Designing a nanobody against scallop D-dopachrome decarboxylase

This site on D-dopachrome decarboxylase from scallops (Pectinidae) mixes charged, polar and hydrophobic residues, mostly on helices and loops. A binder has to cover the greasy parts while making up for the hydrogen bonds that polar groups lose when water is displaced.

Target sequence: MPFIMCYTNLTKDKLPDEFAKWISELVSEVLTKPMEKITTTVSTDIDMMRMGSSGPTMMVQIHSIGVFDAERNPGYTEKFIKAIHEKLEVPPNRVVLQYLPVDKVMVGNVP

Starting nanobody: QVQLVESGGGLVQAGGSLRLSCAASGFTFSKYGMHWYRQAPGKEREWVAAISSSGRFTHYADSVKGRFTISRDNAKNTVYLQMNSLKPEDTAVYYCNVLDFSDGVTGDDYWGQGTQVTVSA

The two are predicted to dock like this:
Amino acid sequence: MPFIMCYTNLTKDKLPDEFAKWISELVSEVLTKPMEKITTTVSTDIDMMRMGSSGPTMMVQIHSIGVFDAERNPGYTEKFIKAIHEKLEVPPNRVVLQYLPVDKVMVGNVP
Amino acid sequence: QVQLVESGGGLVQAGGSLRLSCAASGFTFSKYGMHWYRQAPGKEREWVAAISSSGRFTHYADSVKGRFTISRDNAKNTVYLQMNSLKPEDTAVYYCNVLDFSDGVTGDDYWGQGTQVTVSA
């Protein structure tokens, strides 16, 4: 059950139309998870700093069951950074992924 | 009901090639990512490769990168594993899997019955 939280200092008008859908589809493909199991929040206009700069930045937190480990995560990171940089022109070193493994018993929803 | 049936295993000399197939039924195949795992005697099952639902992204374990290729044909509800430059260490039962059902709501992972690959020195 991926939960995706995107935080960016970009203003909303700098994001493509339907960006929440776009990032959900990207995560669905990269993590091999179905779209219908993804929940996404996008927060724009956030006050952010990275590496001593307030330049364009995006942080993506991804909570998911059973897909994160030391072997698989670098390949995810490569794909996410490339796709997000190409889509938004945020510099690659200012796209940050946080992988948050979730135990299935900690997810509450209607089946 | 969900069914996954692996085939294409066999005995091959080191350096040889095999192509595994996994035929899927009982669900909308094109909506789910597919995985290959393997289990050697006396060892834990280990992940080998993954492919996204559309086939756009693939992932490989370090031990097989550059030698194995995962692919899928959504019209045939089939995922494949092309295994080249086989080594004795690749000897295992190979399983396909639909990871989506381990997502913690009501489903479990679905596994095939496996196909034996044996690589002789």

All structures and outcomes here are computed rather than measured, with each substitution's effect inferred from a predicted interface. Each candidate changes the working design, meaning the best so far. Numbering is sequential along each chain, not by an antibody scheme.

1. Problem: What does L99G do in CDR3? Solution: Predicted binding is about the same. Leucine only grazes target G66, and glycine only grazes target T32, so there seems little to lose or gain. L99 stays.

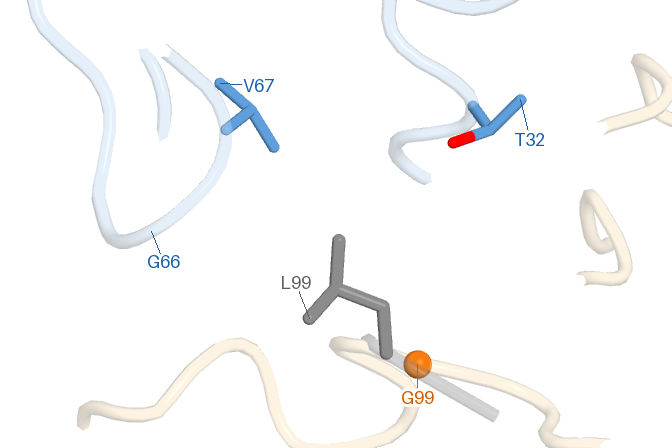
L99G, with the old side chain gray, the new one orange, and target T32, G66 and V67 blue. Here and below, any dashes link polar atoms that lie close in one sampled model; only those that persist from model to model count as bonds in the text.

2. Problem: How does S102G fare further along CDR3? Solution: The candidate is predicted to bind more tightly and becomes the working design. Serine has no consistent contact, whereas the G102 backbone hydrogen-bonds to target K37. Binder D103 leaves that lysine and the G104 backbone bonds to it, while binder V105 pairs backbones with target M1 and rests against target F3. Glycine's flexibility probably lets the loop adopt this shape.

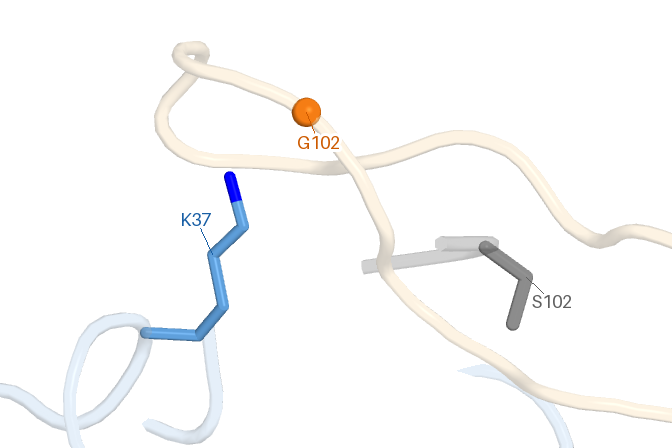
S102G near target K37, with the two designs superimposed.

3. Problem: What follows from A50L in CDR2? Solution: Predicted binding is far weaker, so A50 stays. Alanine just brushes target T32, and with leucine the nanobody cannot be placed reliably. The larger side chain may not fit.

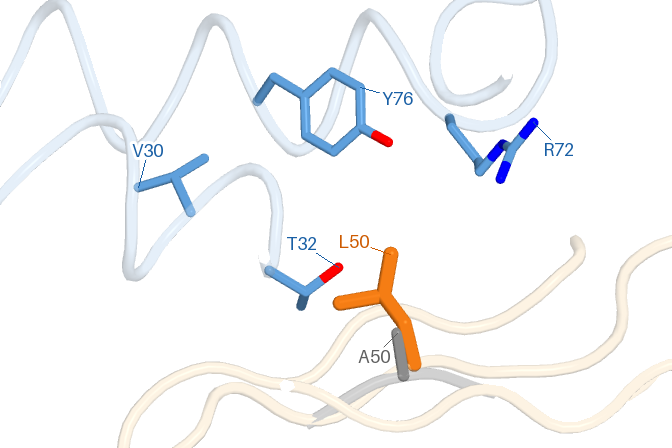
A50L with target V30, T32, R72 and Y76.

4. Problem: Does adding a hydroxyl through F57Y in CDR2 matter? Solution: The candidate is predicted to bind about as tightly, and F57 remains. Both rings lie against target L26, E29, V30 and K79, suggesting that the hydroxyl is tolerated but adds little.

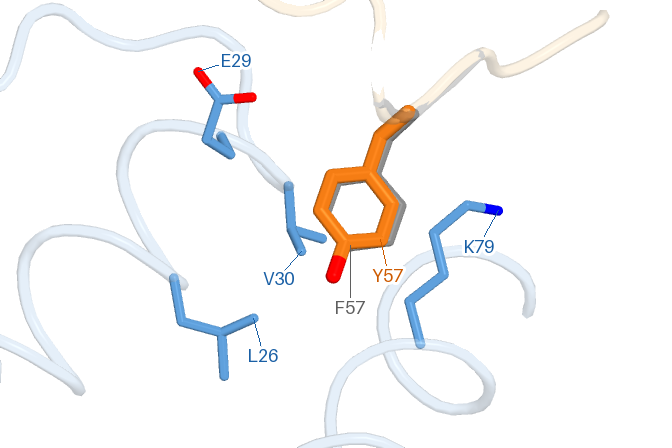
F57Y with target L26, E29, V30 and K79.

5. Problem: What comes of F101L in CDR3? Solution: Tighter binding is predicted, and L101 joins the working design. Neither side chain contacts the target consistently. Elsewhere, binder V105 gains packing against target M1, and the binder S54 backbone loses its hydrogen bond to target E29. These shifts do not clearly explain the gain.

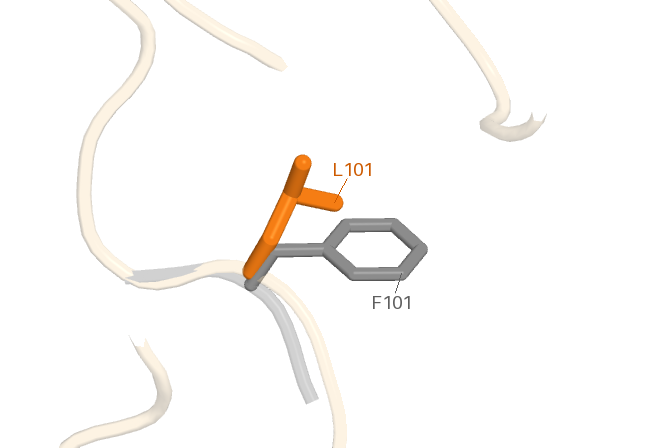
F101L, with no target residue close enough to draw.

6. Problem: How does the interface respond to Y32W in CDR1? Solution: This candidate is predicted to bind far more weakly, so Y32 stays. Both rings meet target P34, but only tyrosine hydrogen-bonds to target E36, so its hydroxyl probably matters. Binder D100 also loses packing against target K33 and P34, as does binder V105 against target M1.

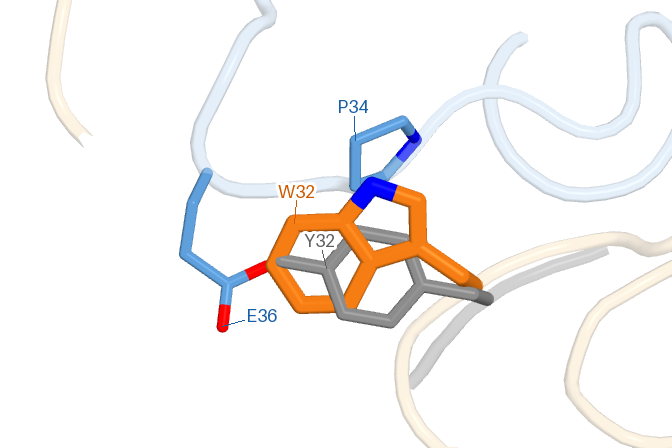
Y32W with target P34 and E36.

7. Problem: What about G33R, next door in CDR1? Solution: Much weaker binding is predicted, and G33 is kept. Glycine lightly touches target T32, while arginine leaves no dependable model of the complex. There is probably too little room for it.

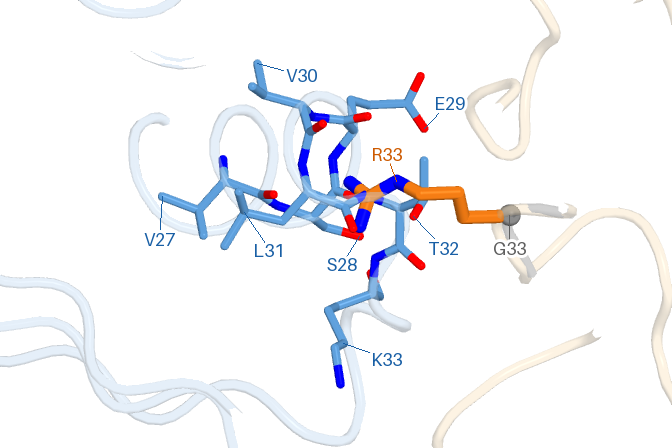
G33R with target V27, S28, E29, V30, L31, T32 and K33, the two designs superimposed.

8. Problem: What is the effect of S52I in CDR2? Solution: The nanobody is predicted to bind far more weakly, so S52 remains. Serine sits against target E29 and hydrogen-bonds to it; with isoleucine, no reliable arrangement emerges. A branched hydrocarbon cannot supply that bond and may crowd the glutamate.

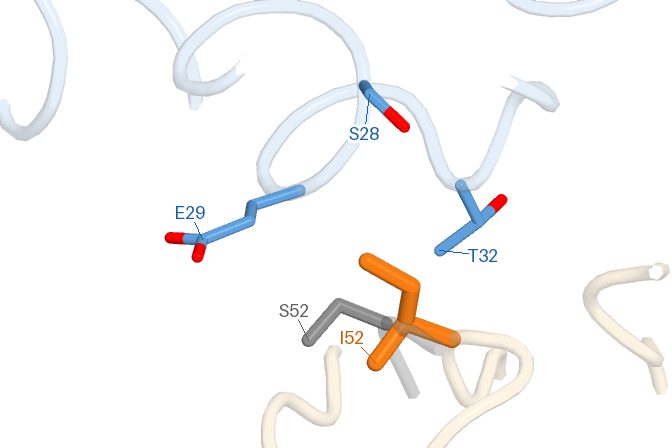
S52I with target S28, E29 and T32.

9. Problem: How does CDR3 respond to G102Y? Solution: Predicted affinity falls sharply, and G102 stays. Tyrosine leans on target K37 and P111 and hydrogen-bonds to the latter's backbone. However, the backbone bonds from binder positions 102 and 104 to target K37 disappear, along with binder V105's hold on target M1. That network seems to outweigh the new contacts.

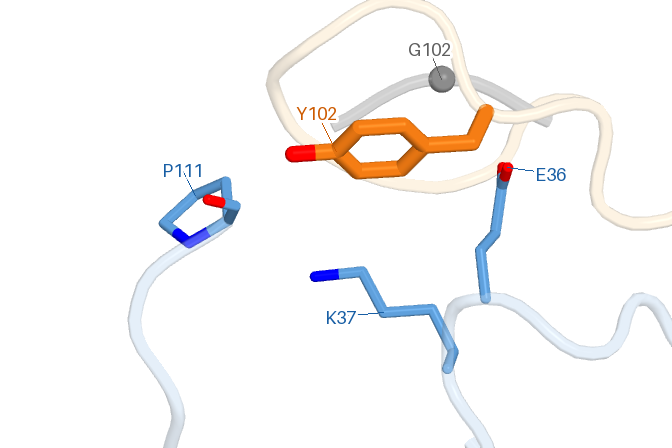
G102Y with target E36, K37 and P111.

10. Problem: What does S53E do in CDR2? Solution: It is predicted to bind more tightly and is carried forward. Serine's hydrogen bond to target E29 gives way to one from glutamate to target S28. E53 also lies against target E29 despite their like charges, and binder S54 regains its backbone bond to that residue. The longer reach may outweigh the repulsion.

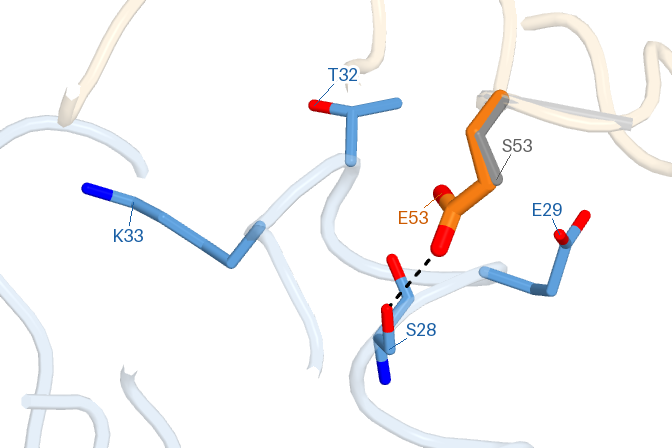
S53E with target S28, E29, T32 and K33.

11. Problem: What does T106E do in CDR3? Solution: It is predicted to bind more weakly and is dropped. Threonine nestles against target I65, K104 and V107 and hydrogen-bonds to target N109; glutamate keeps only the I65 and K104 packing. Binder V105 loses its contact with target F3 and its backbone bond to target N109, and binder G107 its backbone bond to target K104. Compact threonine probably helps seat the loop.

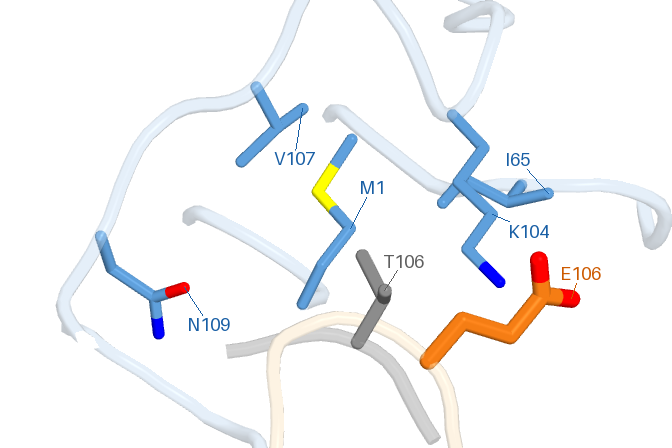
T106E with target M1, I65, K104, V107 and N109.

12. Problem: How does F57W fare in CDR2? Solution: Far weaker binding is predicted, so F57 stays. Tryptophan still meets target E29, V30 and K79 but loses L26, suggesting that the larger ring cannot settle into the same space.

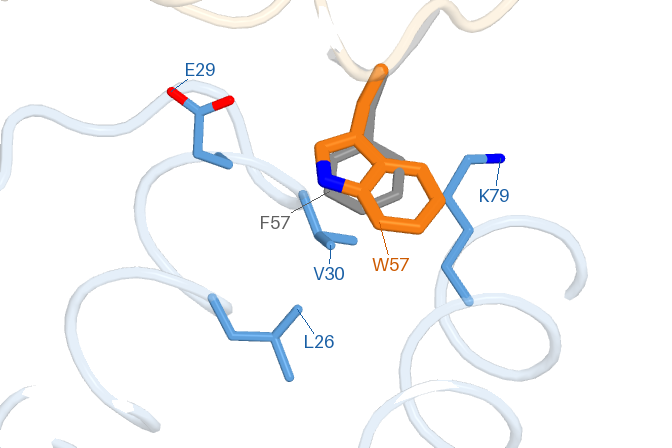
F57W with target L26, E29, V30 and K79.

13. Problem: And a positive charge there, with F57R? Solution: This too is predicted to bind far more weakly and is set aside. Of phenylalanine's partners, arginine keeps only target E29. Binder E53 and S54 lose contacts with that residue, and binder H59 with target Y76. New contacts from binder Y37, H59 and L99 apparently cannot replace the hydrophobic packing.

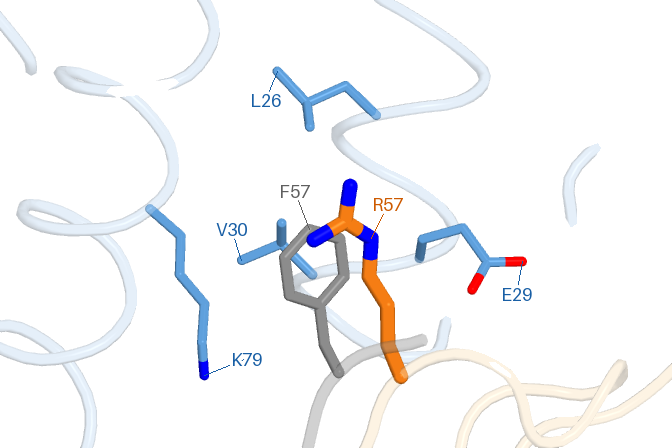
F57R with target L26, E29, V30 and K79.

14. Problem: What follows from H35Y in CDR1? Solution: Modelled binding is much weaker, and H35 remains. Tyrosine hydrogen-bonds to target T32 as histidine does, and adds bonds to the backbone of target L31 and T32. The contacts do not explain the loss.

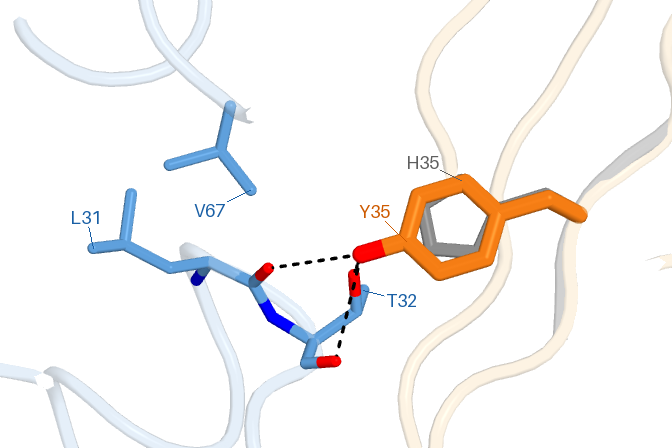
H35Y with target L31, T32 and V67.

15. Problem: What is the effect of E53W in CDR2? Solution: Predicted binding hardly changes, so the working design keeps E53. Tryptophan retains the hydrogen bond to target S28 and the packing against target E29. The charge repulsion goes, but so does binder S54's backbone bond to target E29, and these changes may cancel.

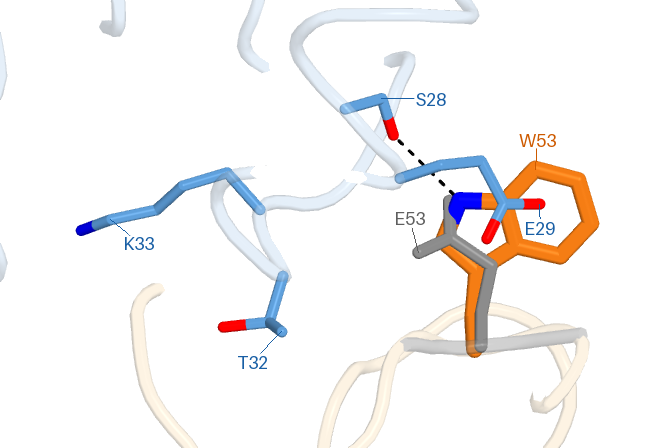
E53W with target S28, E29, T32 and K33.

16. Problem: How does G33S fare in CDR1? Solution: The candidate is predicted to bind far more weakly, so G33 stays. Serine presses against target T32, and binder E53 against target S28, but binder H35 loses its hydrogen bond to the threonine. Binder W47 and D100 also lose packing against target R72 and K33, respectively. Even a small side chain here appears to disturb the fit.

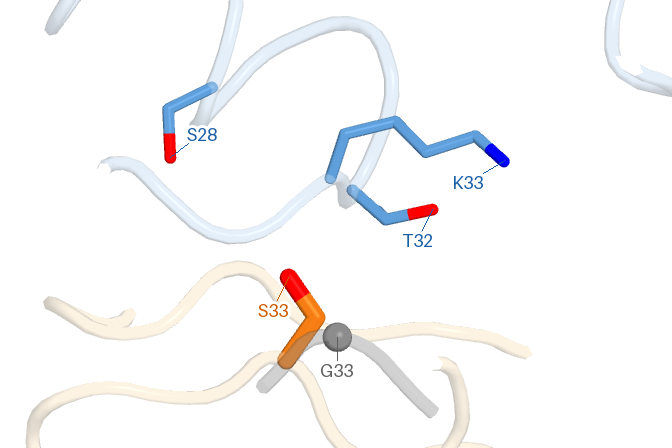
G33S with target S28, T32 and K33.

The best design combines S53E, F101L and S102G, and is predicted to bind far more tightly than the starting nanobody, with a confidently modelled interface.

Final sequence: QVQLVESGGGLVQAGGSLRLSCAASGFTFSKYGMHWYRQAPGKEREWVAAISESGRFTHYADSVKGRFTISRDNAKNTVYLQMNSLKPEDTAVYYCNVLDLGDGVTGDDYWGQGTQVTVSA

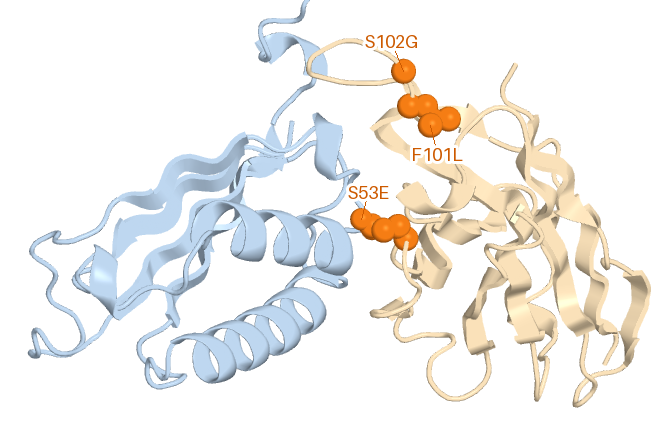
The final complex, with the target pale blue, the binder pale orange, and side chains that differ from the start as orange spheres.

In CDR3, the predictions favor a loop that binds largely through its backbone. Binder G102 and G104 hold target K37, while V105 and the small, polar T106 engage residues near the target's two ends. Binder D100 and D108 form salt bridges with target K33 and K104, though neither is tested by substitution. Leucine is preferred to phenylalanine at binder position 101, for unclear reasons.

Around the target's E29 and T32, the predictions favor a binder with phenylalanine or tyrosine at 57, a small hydrogen-bond donor at 52, and a side chain at 53 able to bond to target S28. They also favor keeping binder Y32, G33, H35 and A50. The changes to avoid are added bulk at those positions or at 102, isoleucine at 52, tryptophan or arginine at 57, and glutamate at 106.